# Designing a minibinder against an Amycolatopsis STAS domain

An isoleucine at the start of a helix, with a phenylalanine on the loop just before it, marks this site on a STAS domain-containing protein from Amycolatopsis. The binder is a 92-residue miniprotein. All structures and binding outcomes here come from computational prediction, not measurement.

Target sequence: MASGPESVSGFEIEALRRAGAVVVRVAGEVDLAAVPWLRRFLARALADRPALLVVDLSGVEFLGIRAVSELVRARRAAGEATQVRVVAPGGASLRPLTLAGVTREVSVTATLAQALADR

Starting binder: SLQDFIDYSIDSIKHSGKYYGFAEVVIGDIIENEDNTVGIEYKYYDSDGRLAVSDWFYFYYNPNEDNSEKLLKDFDKFYEKLEEKVEEFRAQ

Here is the predicted structure of the unmutated complex.
């Protein structure tokens, strides 16, 4: 993972399945260096055509606006086929989502458990 | 609030400088214009102390409007302009 480890940008990204959903979890400084990785992981998650995609931002220390744009792009690509939910407990993850109006377009919850519970 | 937009924008400018490998980021003047635009002056210096980029980031902010779509567009302009300026500096 050339751009995922701390040595390059200080961010982490992974995809996992939980309770029938695809969860894309990101952490650390999620800005310009992370954008291609985030795009790739979200595209792969949507290609599986899950009923639910959760983007878990609970570990984010800084969320750049181009990364926010990738969430919007993924929401639009999901259409009606995949429900998209975002975990953003507050602070660094929630502020840019609020400023960019994402909180009006997708369900935002404080915890992953909450995001997985609303079926 | 306007202060949230300014604070976030400053954080974004600093992270962008780090992304391009600049050693120092200086935030200069912040100007609120009557047309609801806000300008943030910034400078990036390389590790040799050379001025690499000196420019302004402008964004629209009106507390009576939904600013979200304009925010995304304003940042796209910032990133596009910054990429060009960094390329110009590196070509010297």
């Amino acid at each position: 993972m050339a751009s995922g480890p701390e040595s390059v940008s200080g961010f982490e990204i992974e995809a996992l399945r939980r309770a029938g959903a695809v969860v894309v979890r990101v952490a650390g400084e999620v800005d310009l260096a992370a954008v291609p990785w985030l795009r790739r992981f979200l595209a792969r998650a949507l290609a599986d055509r899950p009923a639910l995609l959760v983007v878990d931002l609970s570990g984010v220390e800084f969320l750049g606006i181009r990364a926010v744009s990738e969430l919007v792009r993924a929401r639009r690509a999901a259409g009606e086929a995949t429900q998209v939910r975002v975990v953003a407990p507050g602070g660094a993850s929630l502020r840019p989502l609020t400023l960019a109006g994402v909180t009006r377009e997708v369900s935002v919850t404080a915890t992953l458990a909450q995001a997985l519970a609303d079926r | 609030s306007l202060q949230d937009f300014i604070d976030y924008s400053i954080d974004s400018i600093k992270h962008s400088g780090k992304y391009y490998g600049f050693a120092e980021v200086v935030i200069g003047d912040i100007i609120e214009n009557e047309d609801n635009t806000v300008g943030i002056e910034y400078k990036y210096y390389d590790s040799d102390g050379r001025l690499a980029v000196s420019d302004w980031f402008y964004f629209y902010y009106n507390p009576n409007e939904d600013n979200s779509e304009k925010l995304l567009k304003d940042f796209d302009k910032f990133y596009e302009k910054l990429e060009e300026k960094v390329e110009e500096f590196r070509a010297q």

The binder's first helix runs past the target's Leu99, Ile65, Phe62 and Leu32, while its second faces Ala100, Ile65 and Arg66. Each round makes replacements in the parent sequence, the best binder so far.

## Round 1: Asp7Val and Ser68Val

The binder's Asp7, in the first helix, grazes the target's Arg95. Ser68, in the second, rests on the target's Ala100 and hydrogen-bonds to Arg104. Should the binder carry both replacements, its predicted affinity will fall.

Val7 still grazes Arg95, and Val68 keeps Ala100 but cannot bond to Arg104. The binder's Leu71 shifts from Leu99 to Ile65 and Ala100. Removing polar groups near arginines may be costly, but neither replacement is isolated.

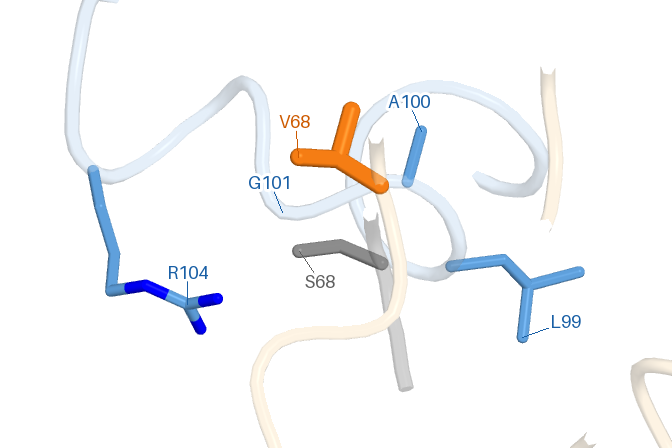
Ser68Val beside target Leu99, Ala100, Gly101 and Arg104, with the old side chain gray, the new one orange and target residues blue. Dashes in these pictures mark polar contacts in a single prediction; the discussion ignores those that don't recur across predictions.

## Round 2: Leu72Val

Leu72, in the binder's second helix, lies against the target's Ile65. In this binder, Leu72Val boosts predicted binding.

Valine still reaches Ile65, while the binder's Tyr79 loses touch with it. A shorter hydrophobic side chain may fit more comfortably, though the contacts do not explain the gain. Val72 is carried forward.

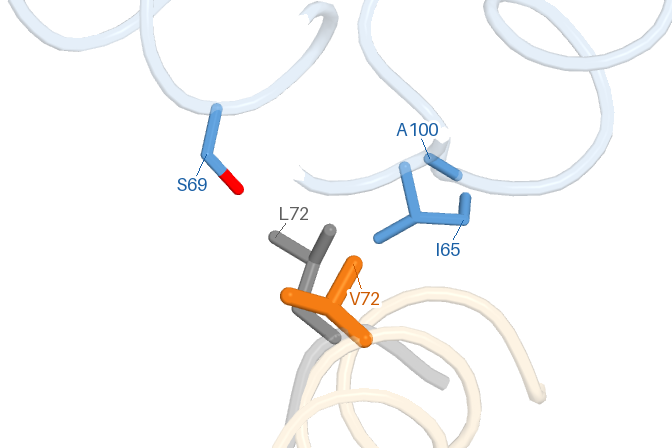
Leu72Val with target Ile65, Ser69 and Ala100.

## Round 3: Ser12Thr and Lys81Glu

Ser12, in the binder's first helix, brushes the target's Phe62; Lys81, in the second, has no lasting target contact. When you put both replacements into the binder, computed affinity holds.

Thr12 only brushes Phe62 too, and Glu81 finds no partner, so the added methyl and reversed charge seem to have little to act on. The parent sequence stays.

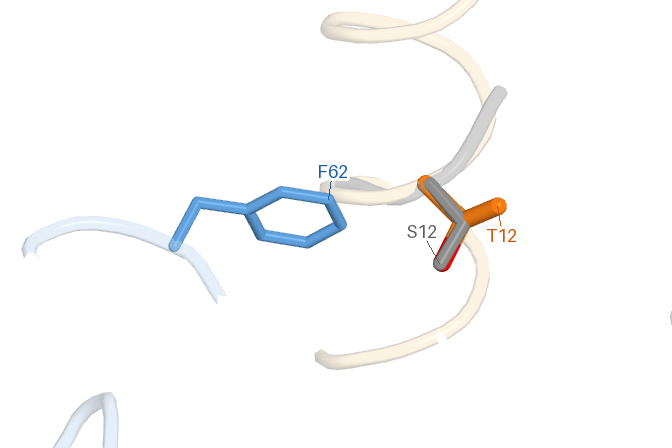
Ser12Thr next to target Phe62.

## Round 4: Ser12Asn and Leu71Phe

The binder's Ser12 makes only glancing contact with the target's Phe62, and Leu71, in the second helix, leans on the target's Leu99. What this variant does to predicted binding, relative to the parent sequence, is improve it.

Asn12 lies against Ile65 and hydrogen-bonds to its backbone, whereas Phe71 only skims Ile65 and Leu99. The binder's Asp4 now meets Arg95 and Leu99, and His15 bonds to the target's Glu29, which loses its salt bridge with Lys18. The amide's reach to the backbone is a plausible cause, but credit cannot be divided. Both replacements are carried forward.

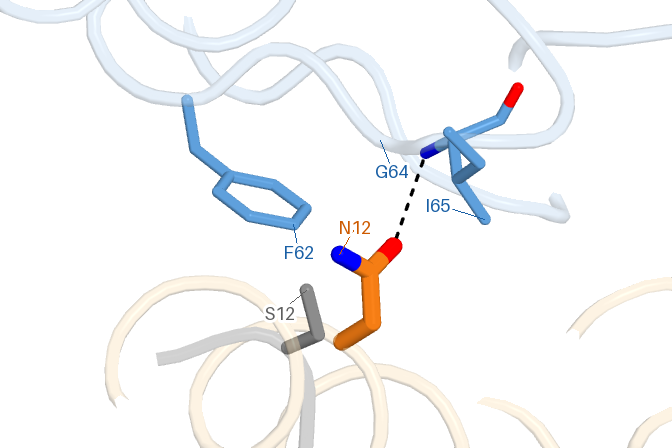
Ser12Asn with target Phe62, Gly64 and Ile65.

## Round 5: Ser16Ala

Ser16, in the binder's first helix, lightly touches the target's Leu32. With Ser16Ala, modelled binding holds steady versus the parent sequence.

Alanine makes no lasting contact, suggesting that the hydroxyl contributes little. Ser16 is retained.

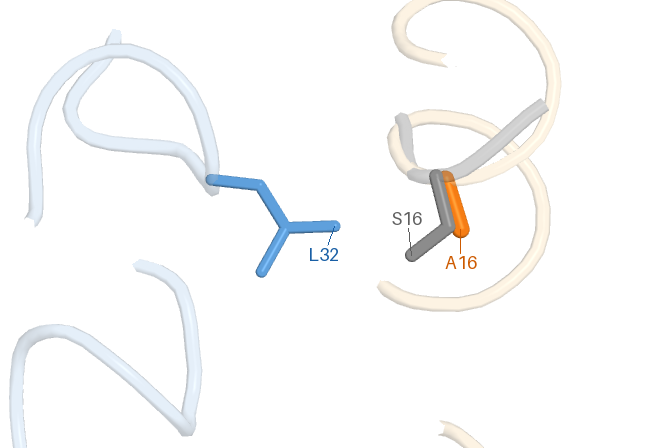
Ser16Ala near target Leu32.

## Round 6: Asp4Glu and Phe5Lys

Early in the binder's first helix, Asp4 lies against the target's Arg95 and Leu99, and Phe5 against Leu99. Should the binder carry both replacements, its affinity is expected to hold steady.

The longer Glu4 forms a salt bridge with Arg95, and Lys5 trades ring packing for a hydrogen bond to the Leu99 backbone. The binder's Ser68 loses a backbone bond to Gly101. Gains and losses may cancel, and neither replacement is kept.

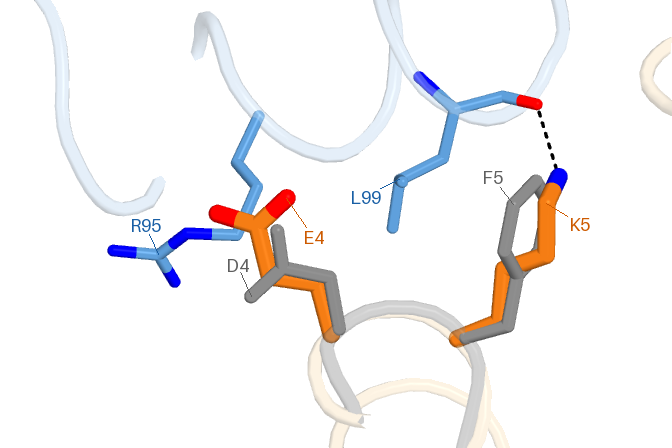
Asp4Glu and Phe5Lys with target Arg95 and Leu99.

## Round 7: Asp4Glu and Ser68His

The binder's Asp4 contacts the target's Arg95 and Leu99. Ser68, in the current parent sequence, touches Ala100 and hydrogen-bonds to the backbone of Leu99 and Gly101. In this binder, the pair does not appreciably alter predicted binding.

Glu4 again bridges to Arg95. His68 gives up the backbone bonds, spreads across Leu99 to Gly101 and bonds to Arg104. The salt bridge again accompanies no net gain, perhaps because water competes for these charges. Both are set aside.

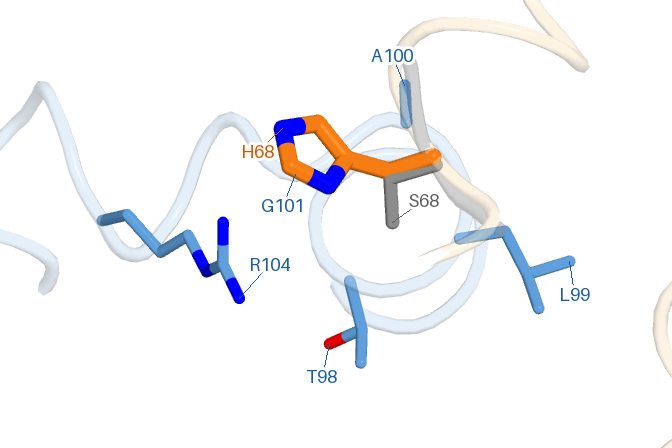
Ser68His with target Thr98 to Gly101 and Arg104.

## Round 8: Tyr8Asn and Tyr19Glu

In the binder's first helix, Tyr8 nestles among the target's Leu63, Ile65, Pro96 and Leu99, hydrogen-bonding to the backbone of Leu63 and Ile65. Tyr19 covers the target's Leu32 and Ala33. When you put both replacements into the binder, predicted affinity falls sharply.

Asn8 retains only Leu99, and the binder's Asp4 and Asp11 lose their contacts. Glu19 bonds to the backbone of Leu32 and Ala33 but brings its negative charge near the target's Asp31. An emptied pocket and charge repulsion could both contribute. The tyrosines stay.

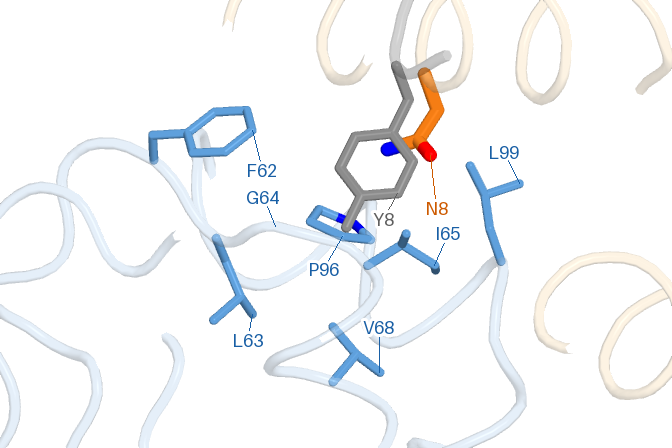
Tyr8Asn amid target Phe62, Leu63, Ile65, Pro96 and Leu99.

## Round 9: Phe5Tyr

The ring of the binder's Phe5 rests on the target's Leu99. What Phe5Tyr does to computed binding is essentially nothing.

Tyrosine keeps that contact and adds a hydrogen bond to the Leu99 backbone, while the binder's Ser68 loses its bonds to Leu99 and Gly101. This looks like an even exchange, and Phe5 remains.

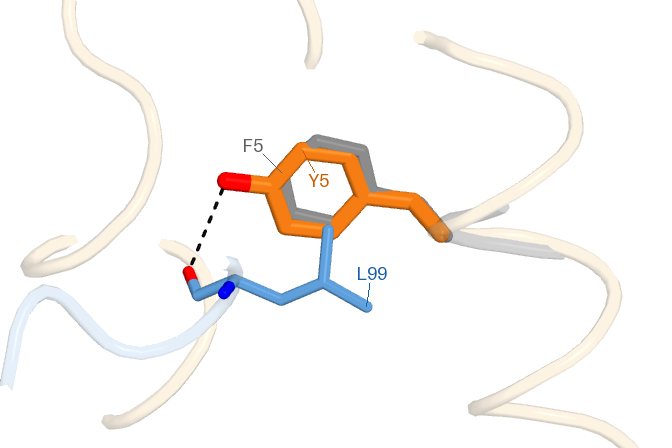
Phe5Tyr against target Leu99.

## Round 10: Tyr79Val

Tyr79, in the binder's second helix, spans the target's Leu32, Ile65 and Arg66. With Tyr79Val, predicted binding deteriorates versus the parent sequence.

Valine reaches only Arg66. The binder's Val72 picks up Ile65, and Lys18 displaces His15 as the partner of Glu29. A large ring is probably needed to cover Leu32 and Ile65 from here, so Tyr79 stays.

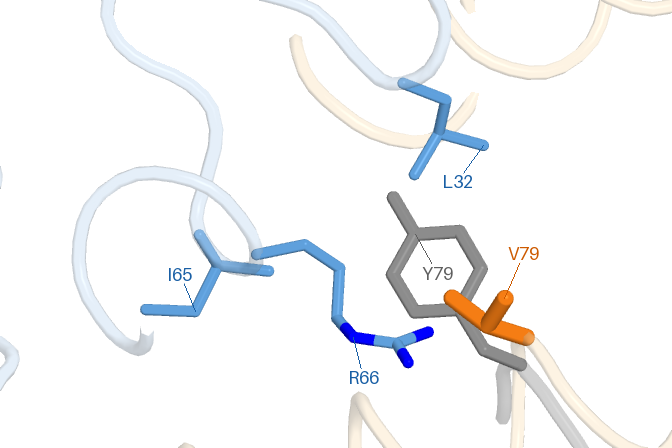
Tyr79Val with target Leu32, Ile65 and Arg66.

## Round 11: Phe5Val and Ala23Ser

The binder's Phe5 sits against the target's Leu99, while Ala23, in the first strand, makes no regular target contact. Should the binder carry both replacements, its modelled affinity will hold steady.

Val5 just grazes Leu99, Ser23 has no partner, and the binder's Ser68 loses its backbone bonds. Neither the ring nor those bonds appear essential. The parent sequence is unchanged.

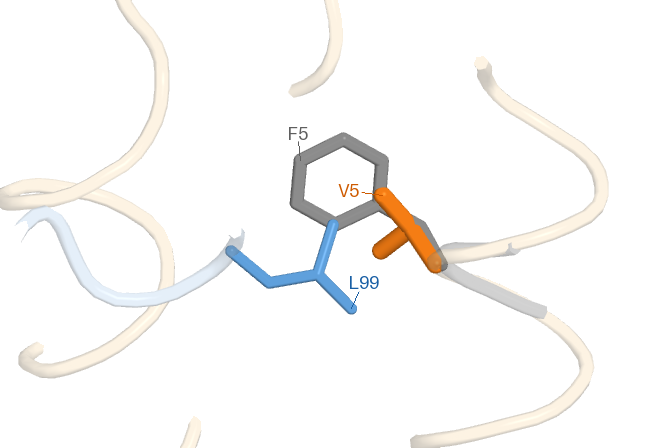
Phe5Val beside target Leu99.

## Round 12: Tyr8Phe and Tyr79Arg

The binder's Tyr8 bonds to the target backbone at Leu63 and Ile65 and touches Pro96 and Leu99; Tyr79 covers Leu32, Ile65 and Arg66. In this binder, the pair greatly reduces predicted binding.

The binder can no longer be placed reliably on the target, so new contacts cannot be read. Phe8 lacks the hydroxyl that presumably makes the backbone bonds, and Arg79 would put a positive charge near the target's Arg66. Either or both could be responsible, and neither is kept.

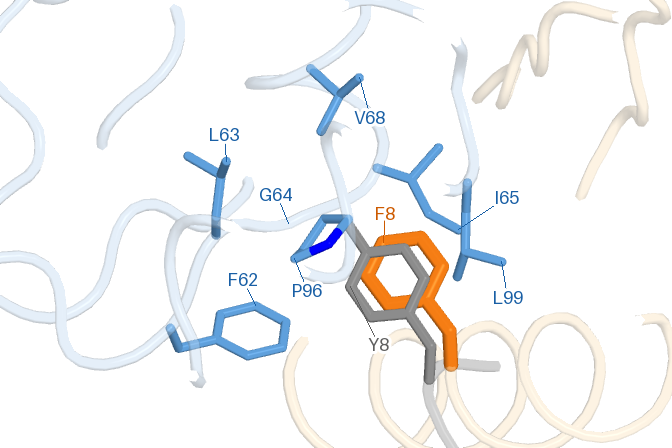
Tyr8Phe with target Phe62, Leu63, Ile65, Pro96 and Leu99.

## Round 13: Asn12Met and Ser68Trp

The binder's Asn12 hydrogen-bonds to the target backbone at Ile65, and Ser68 does so at Leu99 and Gly101. When you put both replacements into the binder, expected affinity falls.

Met12 lies along the target's Phe62, Gly64 and Ile65, and Trp68 reaches its Ile65, Val68, Leu99 and Ala100. The backbone bonds vanish, as does the salt bridge from the binder's Asp66 to Arg104. Added hydrophobic contact apparently fails to repay the polar losses, though the blame cannot be split. Both are dropped.

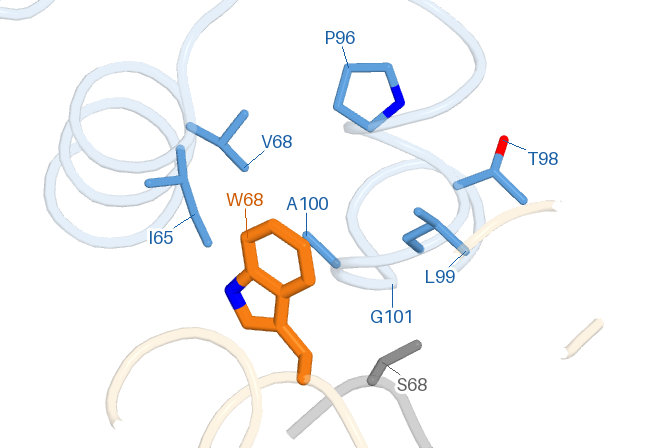
Ser68Trp with target Ile65, Val68, Leu99 and Ala100.

## Round 14: Asp66Ala and Tyr79Ile

Asp66, in a binder loop, forms a salt bridge with the target's Arg104, and Tyr79 stretches over Leu32, Ile65 and Arg66. What this variant does to predicted binding is reduce it.

Ala66 loses contact with the target, and Ile79, like valine before it, touches only Arg66. Losing the ring could be enough to explain the result, leaving the salt bridge's worth uncertain. The parent sequence stands.

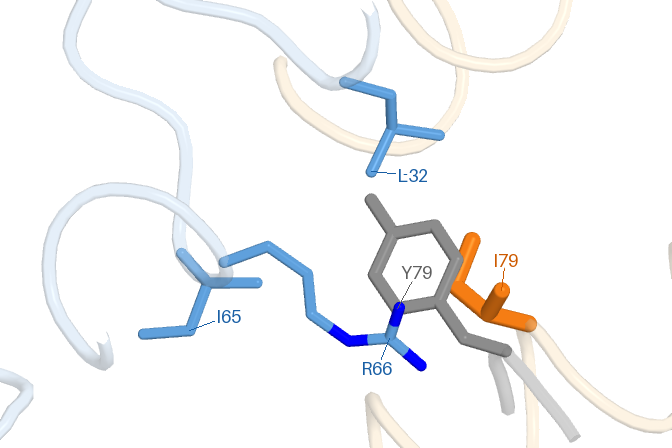
Tyr79Ile with target Leu32, Ile65 and Arg66.

## Round 15: Ser68Gln

The binder's Ser68 touches the target's Ala100 and bonds to the backbone on either side of it. With Ser68Gln, computed binding holds steady.

Glutamine lies along Leu99, Ala100 and Gly101 without those hydrogen bonds. Broader contact may compensate, or the bonds may be worth little. Serine is retained.

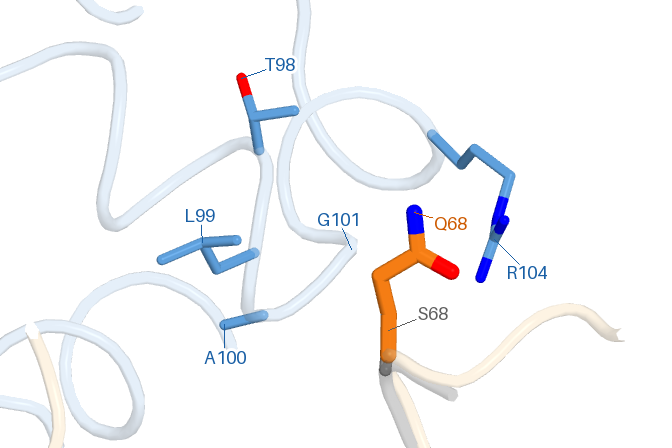
Ser68Gln along target Thr98 to Gly101 and Arg104.

## Round 16: Ser68Asn

The binder's Ser68 again starts from its backbone bonds to the target's Leu99 and Gly101. Should the binder carry Ser68Asn, its predicted affinity will stay about level.

Asparagine bonds to Arg104 and the backbone of Thr98 and Leu99, and lies against Leu99 to Gly101. Since glutamine does as well without such bonds, this position seems to accept varied polar arrangements. Asn68 is not adopted.

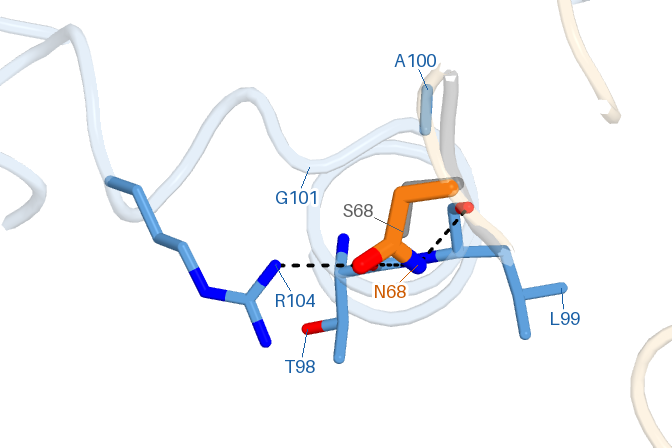
Ser68Asn with target Thr98 to Gly101 and Arg104.

## Round 17: Tyr20His and Phe75Tyr

Tyr20, in the binder's first helix, has no persistent target contact; Phe75, in the second, presses on the target's Ile65. In this binder, the pair reduces modelled binding.

His20 remains without a partner and Tyr75 still meets Ile65, so the contacts offer no explanation. A hydroxyl may be unwelcome in this hydrophobic spot, or His20 may disturb the binder's own fold. Neither is carried forward.

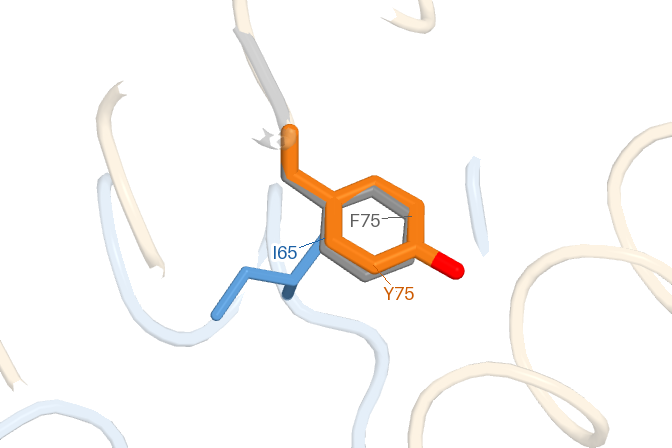
Phe75Tyr against target Ile65.

## Round 18: Ala23Ser and Ser68Asn

The binder's Ala23 lacks a stable target contact, and Ser68 sits at the target's Ala100, bonded to the flanking backbone. When you put both replacements into the binder, predicted affinity holds.

Asn68 repeats its contacts from round 16, and Ser23 again finds none, suggesting that it is a bystander. The parent sequence is kept.

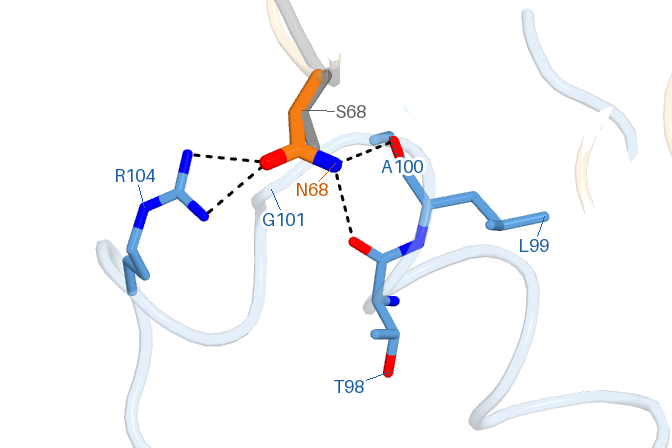
Ser68Asn beside target Thr98 to Gly101 and Arg104.

## The final design and what the target wants

The best design is the round 4 variant, carrying Ser12Asn, Leu71Phe and Leu72Val. It is predicted to bind better than the starting binder, with a confidently modelled interface in which Val72 now rests on the target's Ala100.

Final binder: SLQDFIDYSIDNIKHSGKYYGFAEVVIGDIIENEDNTVGIEYKYYDSDGRLAVSDWFYFYYNPNEDNSEKFVKDFDKFYEKLEEKVEEFRAQ

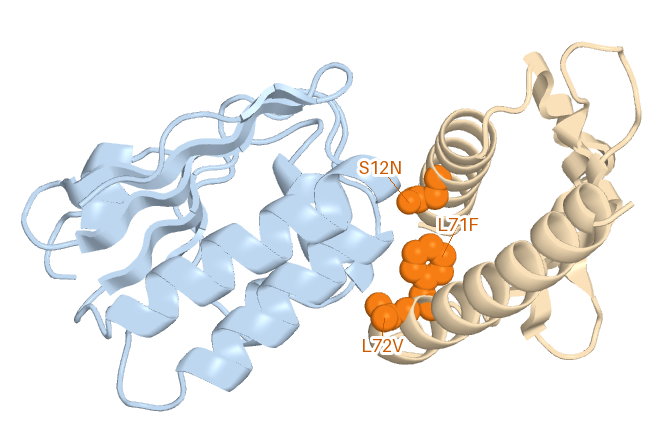
The whole final complex, with the target pale blue, the binder pale orange and side chains that differ from the start as orange spheres.

The predictions favor a binder that surrounds the target's Ile65, covering its side chain and hydrogen-bonding to its backbone. On the first helix, that means tyrosine at position 8, offering both a ring and a hydroxyl, and asparagine at 12, although neither is tested alone. On the second, they favor tyrosine at 79 to span Leu32, Ile65 and Arg66, and valine over leucine at 72. Phenylalanines at 71 and 75 and tyrosine at 19 belong to the best design, on evidence from paired replacements only.

The edges are more forgiving. Binder position 68 accepts serine, asparagine, glutamine or histidine, position 5 takes varied side chains, and extra polar bonds around the target's Arg95, Leu99 and Arg104 bring no net predicted gain. The binder's Asp66 and Asp76 complement the target's Arg104 and Arg66, though their individual worth is unknown.

The predictions argue against shrinking Tyr79 to a branched aliphatic residue. More tentatively, they argue against replacing Tyr8, putting valine or tryptophan at 68, and placing like charges beside the target's Asp31 or Arg66.